# Shaping a nanobody against ribosomal protein uL29c

The target was uL29c, a protein of the large ribosomal subunit from the diatom Phaeodactylum tricornutum. Its binding site was a mostly helical stretch in which phenylalanines lay among polar and charged side chains.

Target sequence: MSLPAFTEISSFSNTEISVAIIETENQLFNLRFKKATRQSFKSHEIKNAKRRLAQLKTLLSLRLENLDQKDDNLINTLITN

Starting nanobody: QVQLQESGGGLVQPGGSLTLSCAASGYPFSRLNMGWFRQAPGKENEGVAAINSYNDFATYADSVKGRFTISRDNAKDTVYLRMNSLKPEDTAIYYCASYPASSRRYGYWEYWGQGTQVTVSS

Computed backbone of the complex, before any changes:
Amino acid sequence: MSLPAFTEISSFSNTEISVAIIETENQLFNLRFKKATRQSFKSHEIKNAKRRLAQLKTLLSLRLENLDQKDDNLINTLITN
Amino acid sequence: QVQLQESGGGLVQPGGSLTLSCAASGYPFSRLNMGWFRQAPGKENEGVAAINSYNDFATYADSVKGRFTISRDNAKDTVYLRMNSLKPEDTAIYYCASYPASSRRYGYWEYWGQGTQVTVSS
């Protein structure tokens, strides 16, 4: 449960991957704000969100290699940090 | 370097509203994560609200959720904190803070303004 499994996202559509990246970036921003303000949070949540974000970006890069990289600037922005 | 200038502080009655502004310069504003912090007399600095640079996602301390709203205007290089339903415990010096979204120390609030006083008193 605490470690995100790649199999949970392997069947996502490109739209689902893009939405998940945005949601995970927002989650990291919130968790790091709580850390900086000494509010309660569980330390493994940041590590897990970083791992999920890495998985999602890797999956999107693989999908772009298969789709010809002339597509959507949004996808490229999300991959490049 | 990033320079931050707060304004809009003052004296208000409990239940009142106030909007703080923070103008930023010295760095592309659209690439700055922005936040508001406060320090009451005799207390530690605490985070109030933050807004990221890439999709304007906002987060708040539990003590202000539903009462305060952070927003940004990239055309004016300004971040705002709209404070409604103010309480005496909101009395503090409010500081604008920021860091570049590309910072290697992501989440470390590197740049700070001078602060603006908010006093909520009957």
């Amino acid at each position: 449960m605490s470690l995100p499994a790649f199999t949970e996202i392997s069947s996502f559509s490109n739209t689902e991957i893009s939405v998940a990246i945005i949601e995970t970036e927002n989650q990291l921003f919130n968790l790091r704000f709580k850390k900086a303000t000494r509010q309660s949070f569980k330390s493994h949540e940041i590590k897990n969100a970083k791992r999920r974000l890495a998985q999602l970006k890797t999956l999107l890069s693989l999908r772009l290699e298969n789709l010809d990289q002339k597509d959507d600037n949004l996808i490229n922005t999300l991959i490049t940090n | 370097q990033v320079q931050l200038q707060e304004s809009g502080g003052g004296l208000v009655q409990p239940g009142g509203s106030l909007t703080l502004s923070c103008a930023a310069s010295g760095y592309p504003f659209s690439r700055l994560n922005m936040g508001w912090f406060r320090q009451a007399p005799g207390k530690e600095n605490e985070g109030v609200a933050a807004i990221n640079s890439y999709n304007d996602f906002a987060t708040y301390a539990d003590s202000v959720k539903g009462r305060f709203t952070i927003s940004r205007d990239n055309a004016k290089d300004t971040v705002y904190l709209r404070m409604n339903s103010l309480k005496p415990e909101d009395t503090a010096i409010y500081y604008c803070a920021s860091y570049p979204a590309s910072s290697r120390r992501y989440g470390y609030w590197e740049y700070w303004g001078q602060g603006t006083q908010v006093t909520v008193s009957s």

All structures and effects on binding came from a structure prediction model, so they were plausible estimates rather than measurements. Residues were numbered sequentially along each chain, without an antibody numbering scheme.

In the starting model, the binder's CDR2 loop supplied much of the interface. Its A50, N52, F57 and T59 gathered around target F29, joined by N33 from CDR1. Binder A50, T59 and framework F37 met target F33, while T59 also hydrogen-bonded to target N30. Binder Y106 in CDR3 rested against target R32, and framework E44 formed a salt bridge with target R38.

Each step made replacements in the parent, meaning the best nanobody so far, and was judged against it.

## Step 1: G107L

Computed binding went down with G107L. This CDR3 glycine had only grazed target A36, and with leucine the binder could not be placed reliably. The loop may have needed glycine's small size or backbone freedom. The starting design remained the parent.

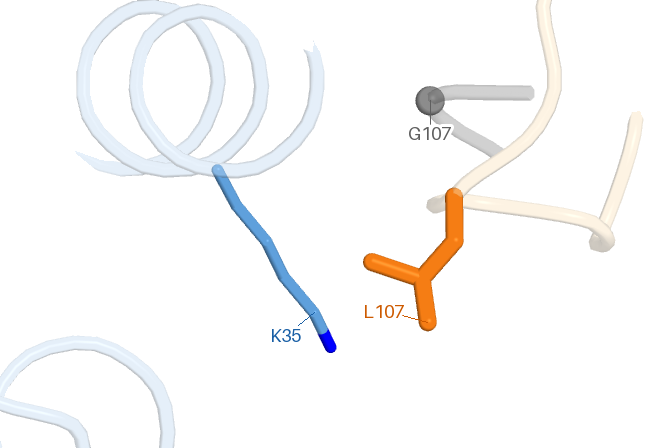
G107L overlaid on the parent's pose near target K35, with the old residue in gray, the new one in orange and the target's residues in blue. Dashes in these pictures mark polar contacts in a single prediction; the text counts only contacts that most of the models share.

## Step 2: N33D and F57R

The pair N33D and F57R underperformed badly in silico and was discarded. Binder N33 had touched target F29, and F57 had covered target N26 and F29. The variant had no dependable pose. Charged groups may have been poor substitutes for the aromatic packing, although neither replacement was tested alone.

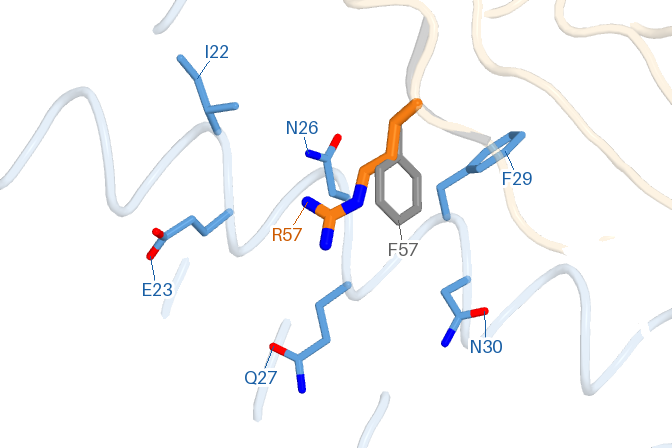
F57R overlaid on the parent's pose, with target residues including N26, F29 and N30.

## Step 3: Y106K

With Y106K, computed binding went up. Lysine lay against target R32 just as the CDR3 tyrosine had, so the contacts did not explain the gain. Nor did simple charge pairing, since lysine and arginine are both positive. The K106 design became the parent.

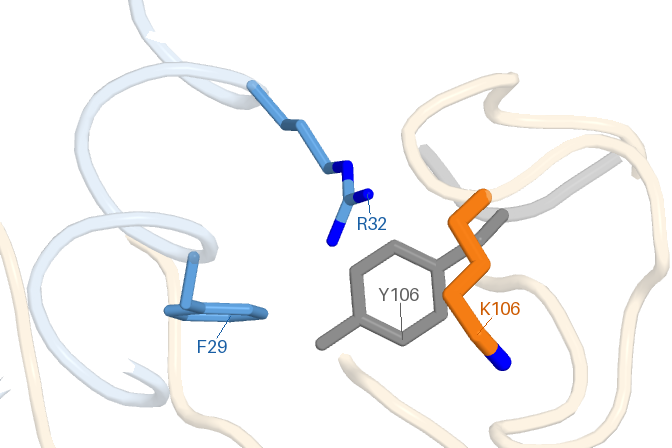
Y106K beside target F29 and R32.

## Step 4: T59N

The replacement T59N underperformed in silico and was not kept. Asparagine still met target N30 and F33 but lost the hydrogen bond to N30, and both it and binder F57 lost contact with target F29. A polar amide probably suited this aromatic surface less well than threonine with its methyl group.

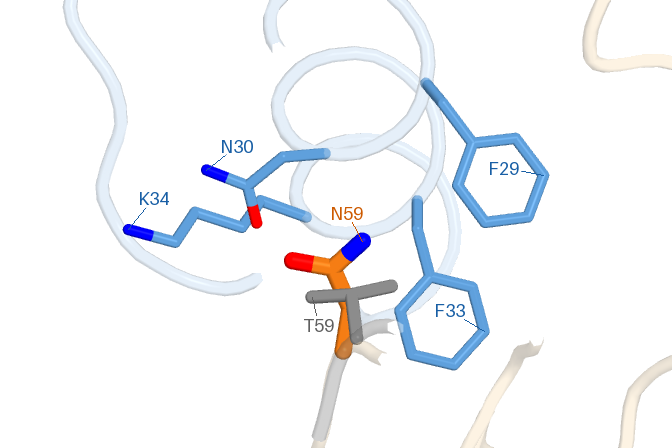
T59N among target F29, N30, F33 and K34.

## Step 5: Y54D

Y54D left computed binding about the same. The CDR2 tyrosine had only brushed target E25, and aspartate made no lasting contact, which suggested that the ring had contributed little. The parent kept Y54.

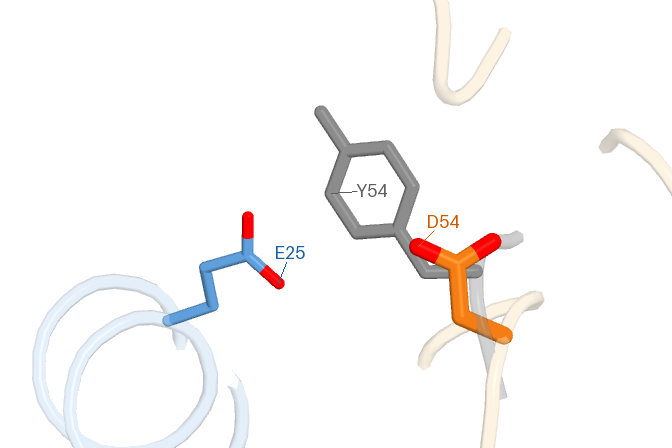
Y54D near target E25.

## Step 6: Y99A and K106Q

Together, Y99A and K106Q in CDR3 lowered computed binding. Alanine gave up a marginal contact with target F29, while glutamine stayed against target R32. Either the missing ring or the missing lysine could have been responsible, and neither replacement was carried forward.

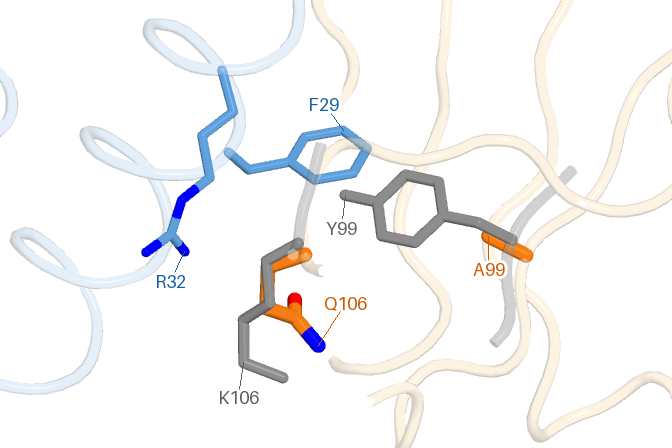
K106Q and Y99A with target F29 and R32.

## Step 7: F57L and T59I

Combining F57L with T59I sent computed binding sharply down, and the parent stood. The original CDR2 residues had together spanned target N26, F29, N30 and F33, whereas the variant could not be positioned with confidence. It lacked both the ring and the hydroxyl, so hydrophobicity alone seemed insufficient here.

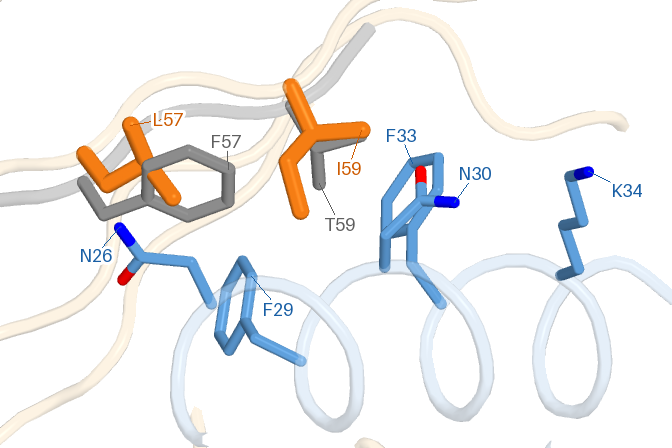
T59I and F57L with target N26, F29, N30, F33 and K34.

## Step 8: A58T and K106Y

The variant carrying A58T and K106Y greatly underperformed in silico and was dropped. Binder position 58 made no steady contact before or after. The restored tyrosine met target R32 and hydrogen-bonded to target K50, and binder F37 gained target A36, but binder T59 stopped packing against target N30. Undoing step 3 probably accounted for part of the loss, despite the added contacts.

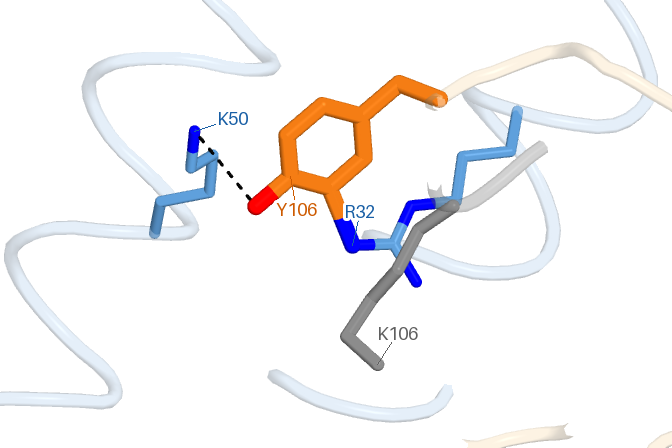
K106Y with target R32 and K50, the parent overlaid on the variant's pose.

## Step 9: T59W and K106Y

Computed binding fell steeply with T59W and K106Y, and both were rejected. No reliable complex emerged. Tryptophan may have been too large for threonine's place against target F29, N30 and F33, but the return to tyrosine beside target R32 was already expected to carry a cost.

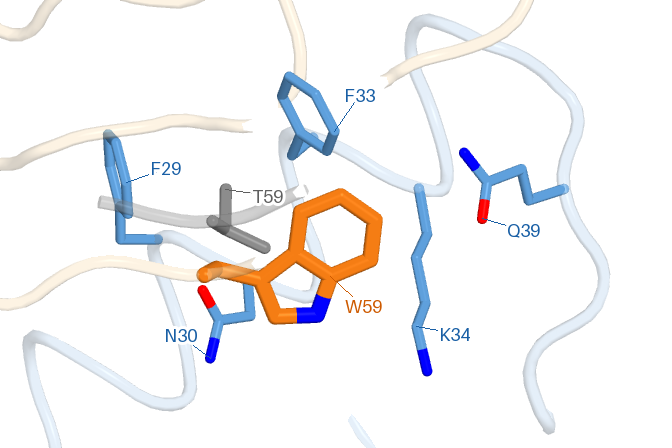
T59W with target residues including F29, N30 and F33.

## Step 10: A50M and W109K

A50M with W109K also underperformed by a wide margin in silico. In the parent, which was retained, A50 touched target F29 and F33, and W109 of CDR3 lay against F33. The variant's placement was uncertain. Methionine could have crowded the rings, or lysine could have deprived F33 of an aromatic partner.

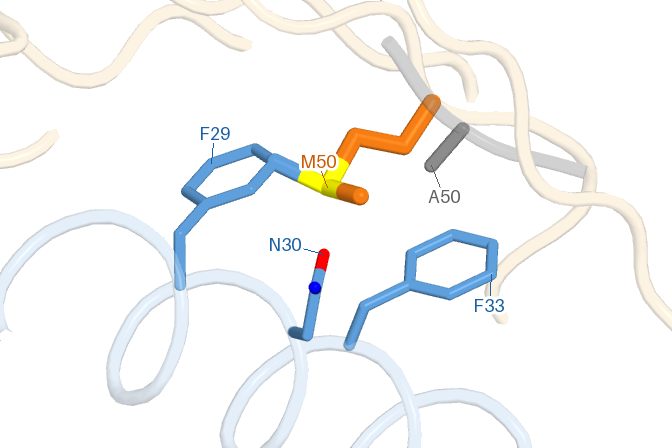
A50M facing target F29, N30 and F33.

## Step 11: G107Y

G107Y drove computed binding far down and was set aside. Glycine had made glancing contact with target R32 and A36, and tyrosine left no trustworthy pose. As with leucine in step 1, this point in CDR3 appeared unable to accommodate bulk.

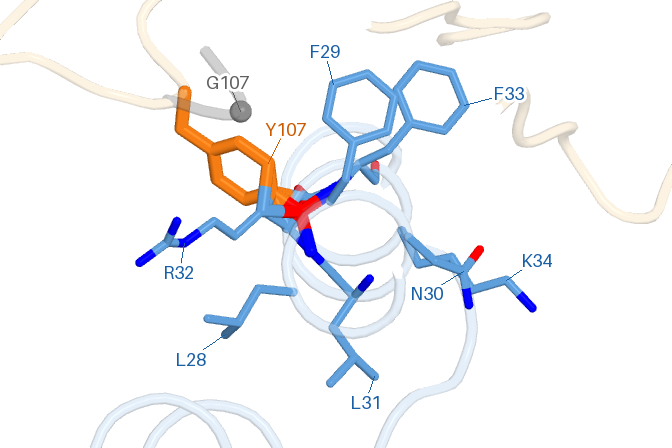
G107Y beside the target stretch from L28 to K34.

## Step 12: K106I

On its own, K106I underperformed the parent in silico. Isoleucine preserved the contact with target R32, so merely touching that residue did not account for lysine's advantage. Length, flexibility or charge may have mattered, and K106 stayed.

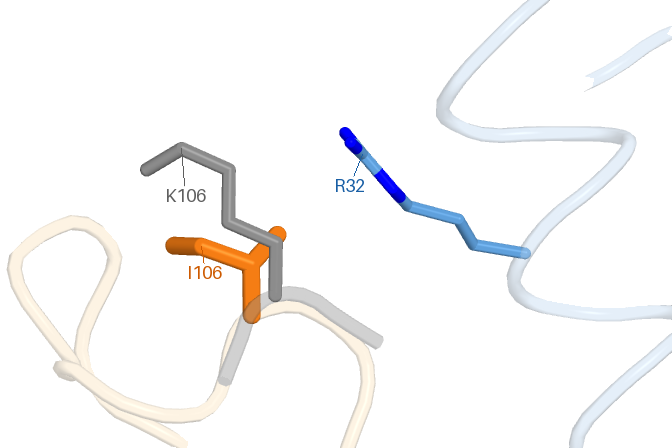
K106I next to target R32.

## Step 13: I51L and T59A

After I51L and T59A, computed binding was essentially unchanged, and the parent was kept. Binder position 51 skimmed target F29 with either side chain. Alanine lost the hydrogen bond to target N30 but still fitted against F29, N30 and F33. Unless leucine compensated, compact packing at position 59 mattered more than that bond.

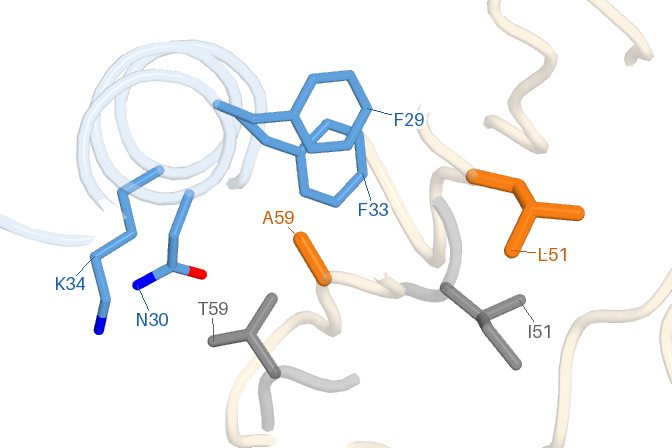
T59A and I51L with target F29, N30, F33 and K34.

## Step 14: R104A and K106I

Pairing R104A with K106I brought computed binding down, so neither was adopted. CDR3 position 104 had no stable target contact in either form. Isoleucine again met target R32, and binder Y54 gained a contact with target I22. The outcome resembled step 12, so K106I alone could have explained it.

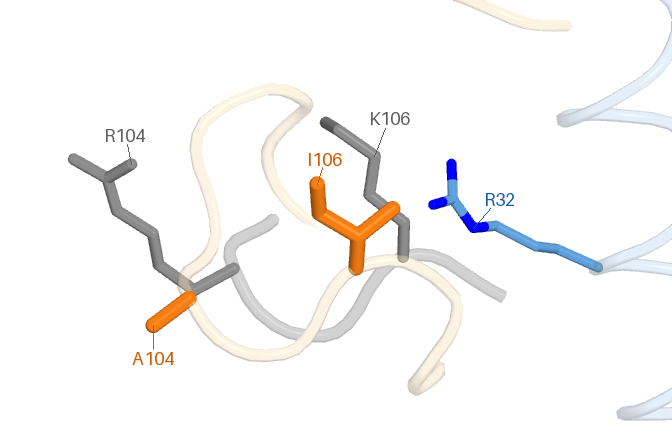
K106I and R104A with target R32.

## Step 15: T59D and K106Q

The combination of T59D and K106Q underperformed in silico and went no further. Aspartate kept the hydrogen bond to target N30, and glutamine stayed on target R32. However, position 59 lost target F29, and binder F37 lost target F33. This echoed the weaker aromatic packing of T59N, though K106Q may have shared the blame.

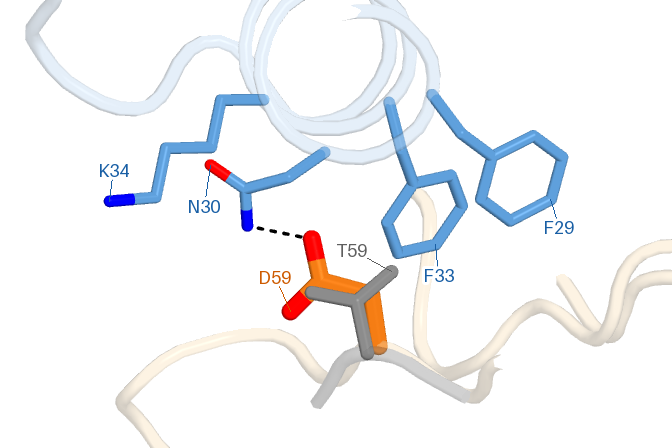
T59D among target F29, N30, F33 and K34.

## Step 16: A50I and F57H

With A50I and F57H, computed binding dropped far below that of the parent, which remained in place. Both original residues had bordered target F29, and the variant found no convincing orientation. A branched side chain at 50 may have been too bulky, or histidine at 57 too small and polar.

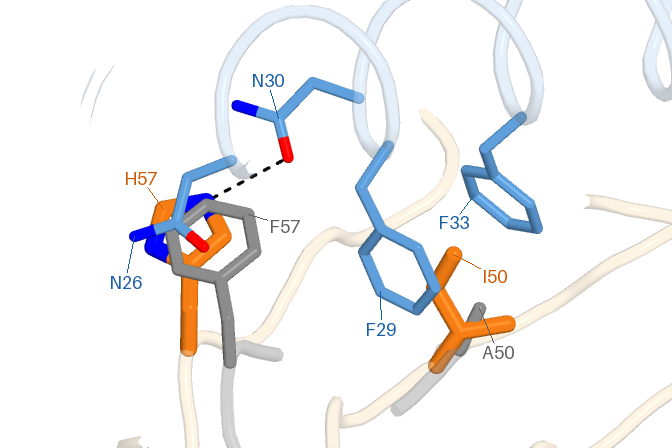
F57H and A50I with target N26, F29, N30 and F33.

## Step 17: F57Y

F57Y performed on a par with the parent in silico. Tyrosine maintained the packing against target N26 and F29 and also reached N30. The shared six-membered ring seemed to be the useful feature, with the hydroxyl merely tolerated. The parent retained F57.

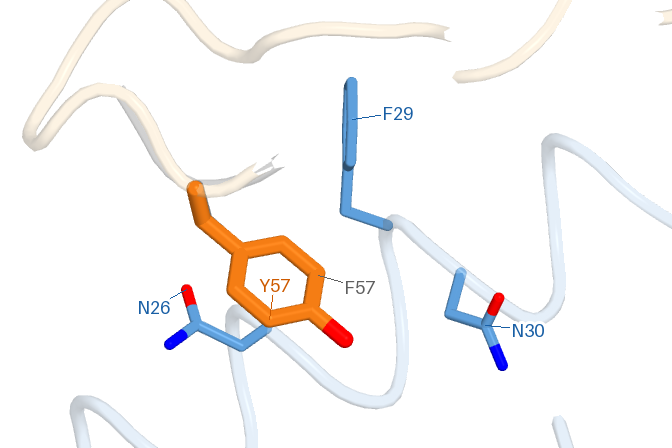
F57Y against target N26, F29 and N30.

## Step 18: N33E and Y54L

The variant with N33E and Y54L outperformed the parent in silico, and both replacements were kept. Binder E33 lay against target F29, as asparagine had. Where Y54 had only brushed target E25, leucine packed against both I22 and E25. An aliphatic side chain suited isoleucine and the carbon stem of glutamate, making this a plausible source of the gain, but neither replacement was isolated.

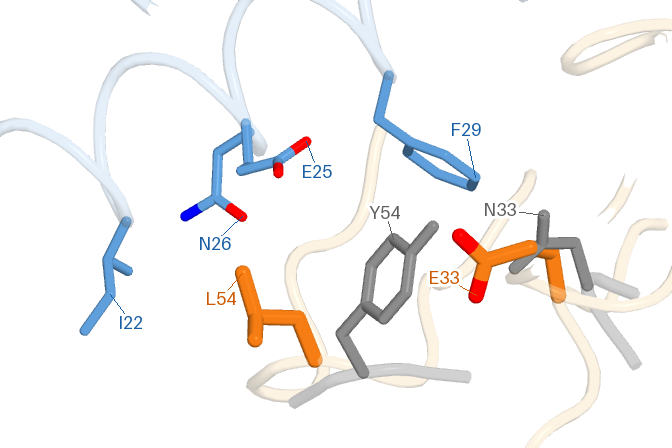
Y54L and N33E with target I22, E25, N26 and F29.

## The resulting design

The best design carried N33E, Y54L and Y106K, and it far outperformed the starting nanobody in silico.

Final sequence: QVQLQESGGGLVQPGGSLTLSCAASGYPFSRLEMGWFRQAPGKENEGVAAINSLNDFATYADSVKGRFTISRDNAKDTVYLRMNSLKPEDTAIYYCASYPASSRRKGYWEYWGQGTQVTVSS

Its interface was predicted with moderate confidence. The packing around target F29 and F33 persisted, binder N52 and N55 hydrogen-bonded to target N26, and framework Y60 made a backbone hydrogen bond with target K34. The initial salt bridge to target R38 was no longer seen.

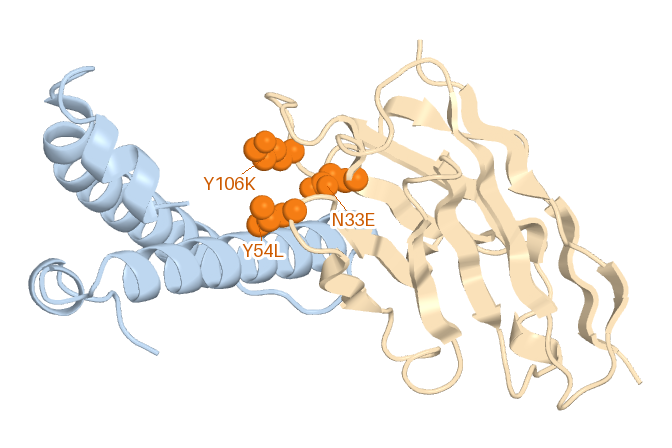
The final complex, with the target in pale blue, the binder in pale orange and side chains that differ from the start as orange spheres.

## What this target wanted from a binder

The predictions favored a close fit around target F29 and F33, carried mainly by binder positions 50, 57 and 59 with support from 33, 37 and 52. Position 57 did best with phenylalanine or tyrosine. Position 59 suited a compact residue that kept contact with F29, such as threonine or apparently alanine. Alanine was preferred at 50, although larger residues there, like the other alternatives at 57, were tried only in pairs.

Around this core, the predictions favored lysine at binder position 106 beside target R32, glycine at 107, and the combination of glutamate at 33 with leucine at 54, the latter reaching target I22 and E25. The changes to avoid were bulk at 107 and probably at 50, loss of the six-membered ring at 57, and asparagine or probably aspartate at 59. An added contact or a preserved hydrogen bond did not by itself raise computed binding.